User: The target is a carboxypeptidase regulatory-like domain-containing protein from an Actinomycetes bacterium.

Target sequence: MTKLVGRVTVHGGEKVAETAVVELHNSVGDVVDQVQVDADGRYTYHLAPGSWSLNIWDAHGHRGKAEVELAEGDEKSCDIDLKEPEGGH

Starting nanobody, numbered sequentially: EVQLVESGGGLVQPGGSLRLSCAASGRISNVLTMGWYRQAPGKGRELVAGIIVSNGGTGYADSVKGRFTISRDNAKNTLYLQMNSLRPEDTAVYYCAFLAWEGPNSPLNTKDYWGQGTLVTVSS

Predicted starting complex, target first:
């Protein structure tokens, strides 16, 4: 088993992404789980070794993504700063 | 060619209320958030309110908390913004926007859908 933790922020780390949802995808792209970050913007997953992808967004239209490789017994931190919406006026 | 269309804007006195609506002209797959933004004349675009489709979680700009309420209907095709206790500083063009992931199993690419805007003027 491995452990993946992290913190989700906006504006270059200035603010916690208060409402962010972290969506976990396996190596073939299937959604495995979805969690909302805690009050400090933190999330935790306990995972099998392998390749995992994260898809993150909040209620304000900020979005981000990450990919991580986990070996047996790993404990990794993956902090993600979300980007603002593109396009529009 | 899916487009978002806002409606419900207009002229209202301070303290008044308006209800904005936003509908998509067709289907949009994998919508993650729906939100309202506004842009006052000569100013930058700012977030007003948003809602996460999967869990219903909402977020509001501090300037509108307690006065504005975002919601969506049971069909999940229409987004609303109830604006109460309106103030002159709420005057702006209001835009709806949807965030979606491209493709059914492609979580790494995003697409933003925007409306053309509806004008709200709060003036005595």
């Amino acid at each position: 088993m491995t452990k993946l933790v992290g913190r989700v922020t906006v504006h270059g780390g200035e603010k916690v992404a208060e409402t962010a949802v972290v969506e976990l995808h396996n190596s073939v792209g299937d959604v495995v789980d979805q969690v909302q970050v805690d009050a400090d913007g933190r999330y935790t997953y306990h995972l099998a070794p392998g390749s995992w992808s994260l898809n993150i967004w909040d209620a304000h239209g900020h979005r981000g993504k990450a990919e991580v490789e986990l070996a047996e017994g790993d404990e990794k931190s993956c902090d993600i700063d979300l980007k603002e919406p593109e396009g529009g006026h | 060619e899916v487009q978002l269309v806002e409606s419900g804007g207009g002229l209202v006195q301070p303290g008044g209320s308006l209800r904005l609506s936003c509908a998509a002209s067709g289907r949009i797959s994998n919508v993650l958030t729906m939100g309202w933004y506004r842009q006052a004349p000569g100013k930058g675009r700012e977030l007003v309110a948003g809602i996460i489709v999967s869990n219903g979680g909402t977020g509001y700009a501090d300037s509108v908390k307690g006065r504005f309420t975002i919601s969506r209907d049971n069909a999940k095709n229409t987004l609303y913004l109830q604006m109460n206790s309106l103030r002159p500083e709420d005057t702006a063009v209001y835009y709806c926007a949807f965030l979606a992931w491209e493709g059914p199993n492609s979580p790494l690419n995003t697409k933003d859908y925007w409306g053309q805007g509806t004008l709200v003027t709060v003036s005595s």

All structures and outcomes here are computed predictions, untested by experiment.

What does mutating the binder's Leu99 to Ile do?

Reply: The design ranks worse. Leu99, in CDR3, rests against the target's Arg63. Isoleucine keeps that contact and also reaches target Gly61, so the contacts don't explain the drop. The starting sequence remains the working design.

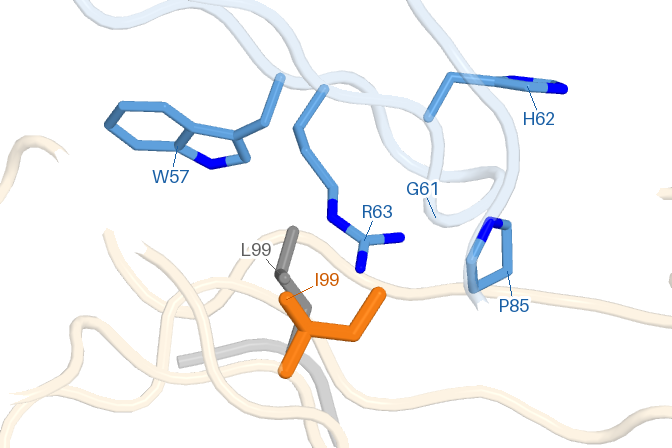
Leu99 to Ile, with the old side chain gray, the new one orange, and target residues including Gly61 and Arg63 blue. In every panel, a dashed line is a polar contact in that particular model; the text counts only contacts that most of the models share.

User: What about Thr110 to Pro?

Reply: Computed binding goes up. This CDR3 threonine only grazes the target's Arg63, whereas proline sits against it and may also stiffen the loop. Elsewhere, binder Leu99 gains target Gly61, while binder Ile52 loses target Trp57. Pro110 joins the working design.

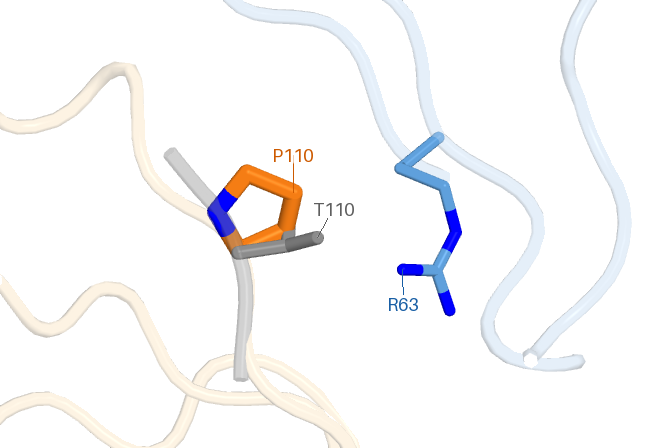
Thr110 to Pro beside the target's Arg63.

User: And Leu99 to Phe, Trp101 to Arg and Pro107 to Gly together?

Reply: That design ranks far worse and is set aside. In CDR3, Phe99 trades target Gly61 for Pro85, Arg101 replaces packing against target Asn55 and Trp57 with a salt bridge to Glu23, and Gly107 loses a backbone hydrogen bond to target Asn55 and most of the contact with His25. No single mutation can be blamed.

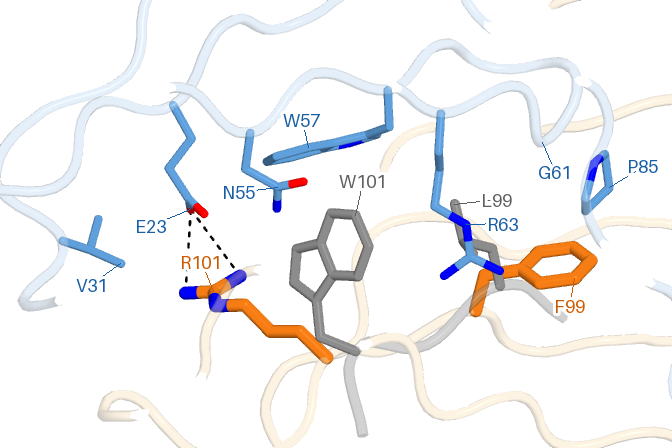
Trp101 to Arg and Leu99 to Phe, with target Glu23, Trp57, Arg63 and Pro85.

User: How do Ser54 to Ala, Trp101 to Leu and Pro110 to Thr fare?

Reply: They are predicted to weaken binding. Ala54, in CDR2, lacks the hydroxyl that hydrogen-bonds to target Gln34. Leu101 only brushes target Glu23 and Asn55, where tryptophan lies against Asn55 and Trp57, and Thr110 lets go of target Arg63. Any of these losses could matter, and the working design stays.

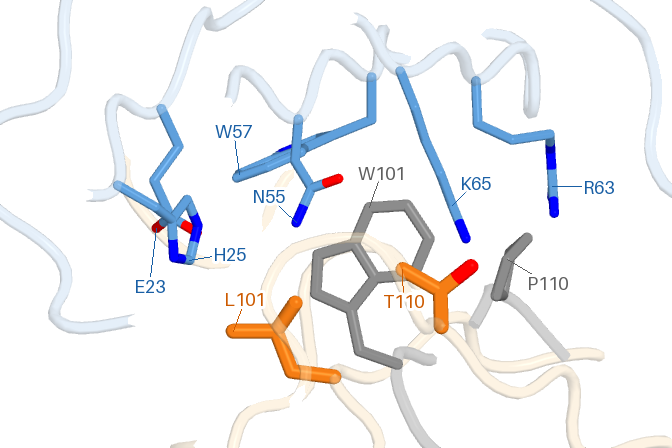
Trp101 to Leu and Pro110 to Thr, with target Asn55, Trp57 and Arg63.

User: What happens with Gly50 to Trp?

Reply: By the model, the nanobody is far less likely to bind. Gly50, in CDR2, lies just within reach of target Ala59 and His60. The mutant cannot be placed reliably on the target, perhaps because there is no room for a large ring. Glycine stays.

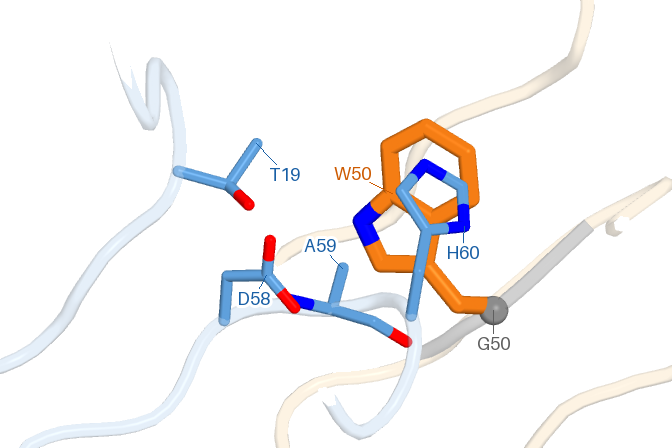
Gly50 to Trp, laid onto the earlier design's pose near target Ala59 and His60.

User: What about Thr33 to Val, Ser54 to Ala and Asn109 to Lys?

Reply: Computed binding goes down sharply, so none is kept. Val33, in CDR1, retains target Trp57 but loses Ala59. Ala54 again gives up the hydrogen bond to target Gln34, and Lys109, in CDR3, loses a faint contact with target Lys65. The framework's Tyr37 and Arg45 also lose their hydrogen bonds to the target backbone, so the effects extend beyond the mutated sites.

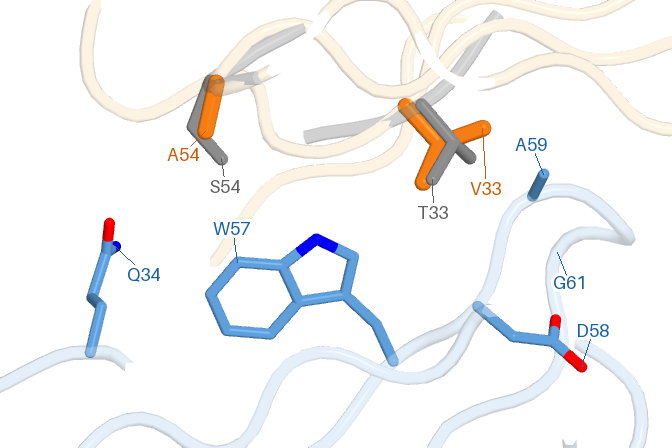
Thr33 to Val and Ser54 to Ala, with target Gln34, Trp57 and Ala59.

User: And Asn109 to Arg alone?

Reply: It ranks worse. Asparagine lightly touches target Lys65, while arginine finds no lasting partner, and the same framework hydrogen bonds disappear. A positive charge near that lysine may be unfavorable, which would also fit the design containing Lys109. Asn109 stays.

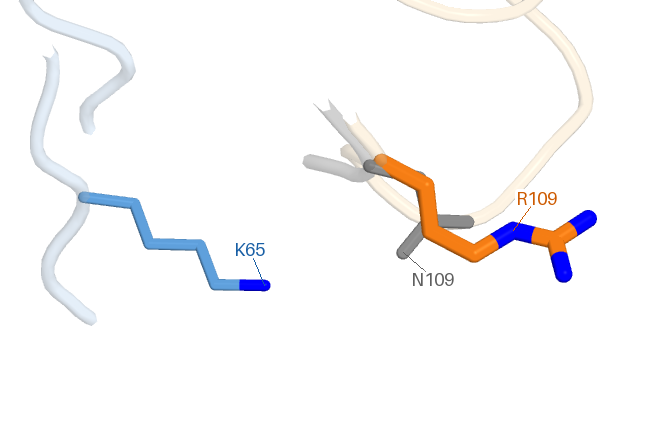
Asn109 to Arg near the target's Lys65.

User: What does Trp101 to Arg do by itself?

Reply: It is predicted to strengthen binding. Tryptophan's packing against target Asn55 and Trp57 gives way to a salt bridge with Glu23, on a target strand. That charge pairing seems to outweigh the losses, which include binder Ser54's hydrogen bond to target Gln34. Arg101 enters the working design. The earlier drop with this mutation therefore probably comes from Phe99, Gly107 or the combination.

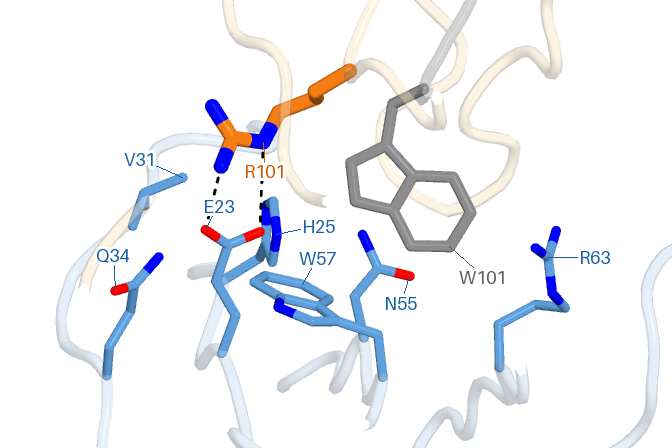
Trp101 to Arg, with target Glu23, Asn55 and Trp57.

User: How about Leu32 to Phe, Leu99 to Phe and Pro107 to Asp?

Reply: This design ranks far worse. Phe32, in CDR1, keeps target Trp57 and adds Arg63, while Phe99 leaves Arg63 for target His60, Gly61 and Pro85. Asp107 loses proline's contact with target Gly29. The nanobody shifts on the target, possibly to accommodate the larger rings, though the mutations' effects cannot be separated. None carries forward.

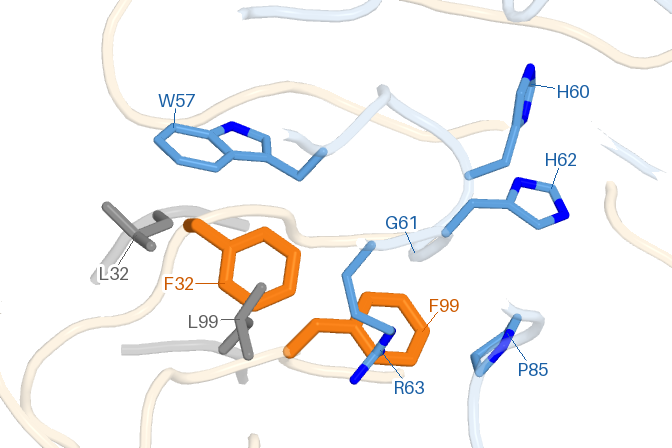
Leu99 to Phe and Leu32 to Phe, with target Trp57, His60, Arg63 and Pro85.

User: What about Glu102 to Leu?

Reply: Computed binding falls steeply. Glu102, in CDR3, has no stable contact with the target, yet with leucine the model finds no dependable binding arrangement. The contacts don't explain this, and the working design keeps its glutamate.

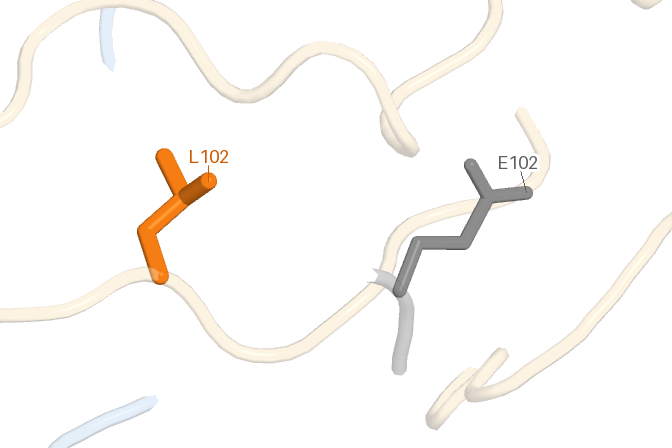
Glu102 to Leu, laid onto the earlier design's pose, with no target residue close enough to draw.

User: And Ser54 to Ile, Leu108 to Ile and Pro110 to Thr?

Reply: The model rates this design more likely to bind. Ile54 settles against target Gln34, which serine only skims in the working design. In CDR3, Ile108 keeps leucine's contacts with target Ser53 and Asn55, adds His25, Leu54 and Lys65, and makes a backbone hydrogen bond to Lys65. Pro110 by now only grazes target Asn55, so restoring threonine may cost little. Closer packing against the target's strands is a plausible reason, although the credit belongs to the set. All three enter the working design.

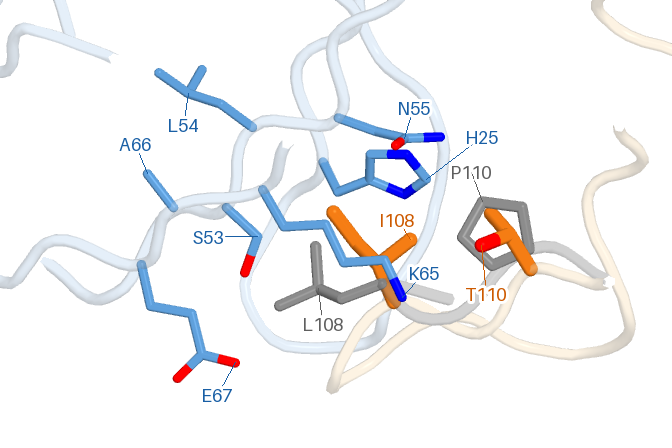
Leu108 to Ile and Pro110 to Thr, with target His25, Ser53, Leu54, Asn55 and Lys65.

User: What do Thr33 to Val, Ile54 to Thr and Thr58 to Leu do?

Reply: Together they rank worse and are dropped. Val33 still meets target Trp57, and Leu58, in CDR2, stays on the fringe of target Thr19 and Ala59. The clearest local change is that Thr54 loses most of the contact with target Gln34, making it a suspect without isolating it.

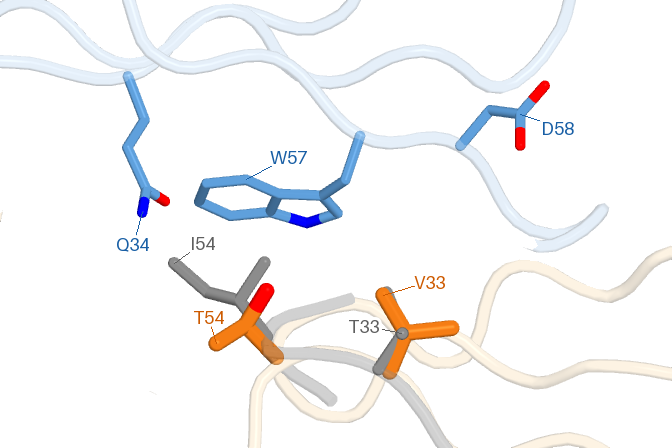
Thr33 to Val and Ile54 to Thr, with target Gln34, Trp57 and Asp58.

User: What about Ile108 to Val?

Reply: Computed binding is essentially unchanged. The smaller valine keeps the packing against target His25 and the backbone hydrogen bond to Lys65 but sheds the other contacts, suggesting that those add little. The working design retains Ile108.

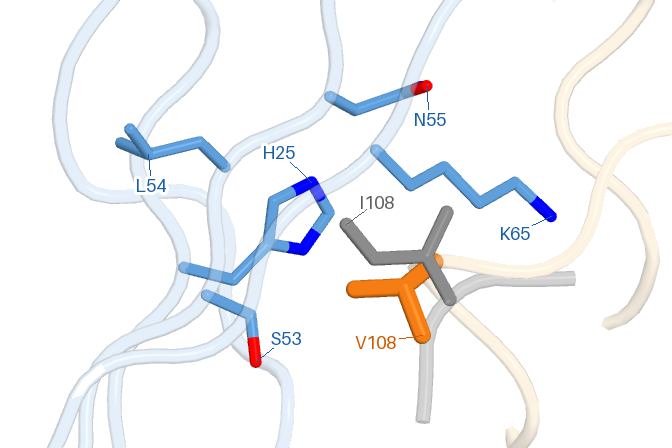
Ile108 to Val, with target His25, Ser53, Leu54, Asn55 and Lys65.

User: How do Thr33 to Ile, Gly50 to Arg and Ile108 to Leu fare?

Reply: They are predicted to weaken binding greatly. In the working design, Thr33 meets target Trp57, Gly50 sits near target Ala59, and Ile108 lies by target His25 and Lys65. The mutant has no trustworthy placement, so its contacts are unknown. Crowding at position 50 would fit the tryptophan result, but the other mutations may contribute. None is kept.

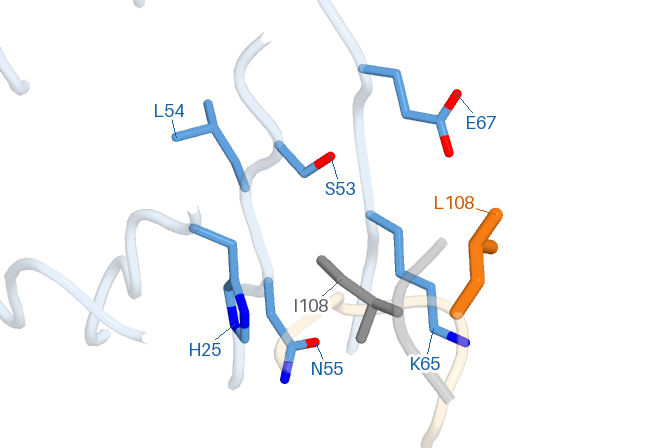
Ile108 to Leu, laid onto the earlier design's pose near target His25, Asn55 and Lys65.

User: And Gly50 to Phe, Asn55 to Val and Ile108 to His?

Reply: The design ranks far worse, so the working design stands. Again the complex is too uncertain to read. Valine cannot make the side-chain hydrogen bond that the binder's Asn55, in CDR2, forms with target Gln36, and histidine puts a polar ring where isoleucine meets target His25. Bulk at position 50 is again a possible cause.

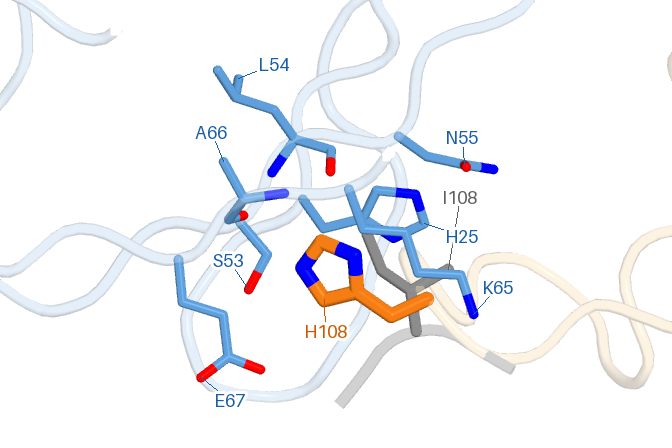
Ile108 to His, laid onto the earlier design's pose near target His25, Asn55 and Lys65.

User: What does Ile54 to Thr do alone?

Reply: Computed binding goes down. Threonine fails to hold target Gln34, and the neighboring binder Ile52 loses target Val21. Isoleucine's larger nonpolar surface probably covers the glutamine better, and this mutation could account for the earlier drop alongside Val33 and Leu58. Ile54 stays.

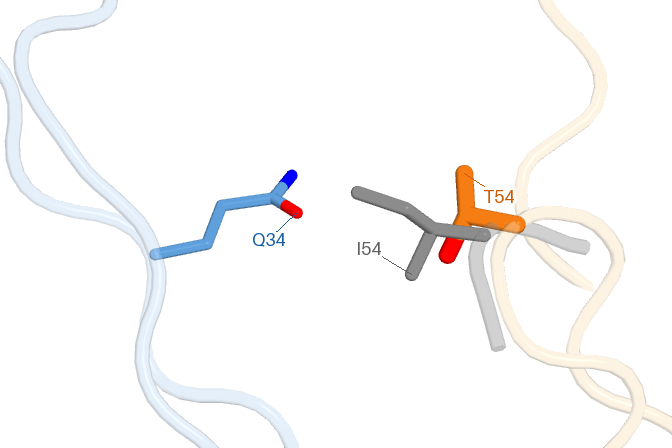
Ile54 to Thr beside the target's Gln34.

User: Which design is best overall?

Reply: It is the working design carrying Ser54 to Ile, Trp101 to Arg and Leu108 to Ile, with position 110 back at threonine. It ranks far better than the start, and its interface is predicted with confidence.

Final sequence: EVQLVESGGGLVQPGGSLRLSCAASGRISNVLTMGWYRQAPGKGRELVAGIIVINGGTGYADSVKGRFTISRDNAKNTLYLQMNSLRPEDTAVYYCAFLAREGPNSPINTKDYWGQGTLVTVSS

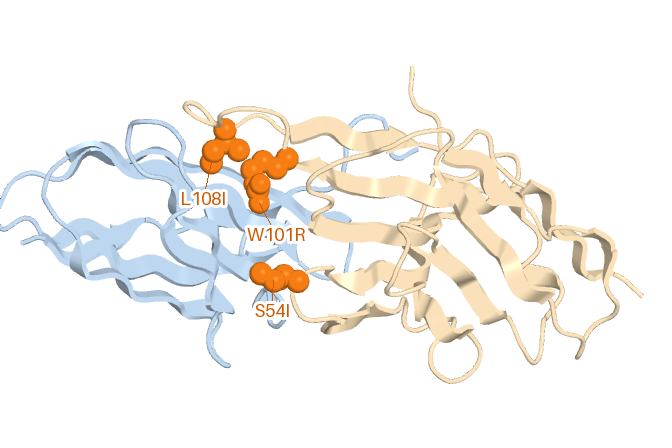
The final complex, with the target pale blue, the binder pale orange and the side chains that differ from the start as orange spheres.

User: What does this target want from a binder?

Reply: The predictions favor arginine at binder position 101 to pair with target Glu23, and isoleucine over threonine at 54 to cover target Gln34. Single mutations support both. At 108, isoleucine and valine serve about equally, each meeting target His25 with a backbone hydrogen bond to Lys65.

The rest of the modelled interface relies on retained residues. Binder Leu32, Thr33 and Ile52 gather around target Trp57, binder Leu99 and Asp112 hold target Arg63 by packing and a salt bridge, and binder Asn55 hydrogen-bonds to target Gln36. The framework's Tyr37, Arg45, Leu47 and Trp114 engage target loops at His60, Pro85, Gly87 and His89.

The predictions disfavor large side chains in place of binder Gly50, isoleucine at 99, leucine at 102 and positive charge at 109. Phenylalanine at 99 and replacements for Pro107 also look risky, though that evidence comes only from combined mutations.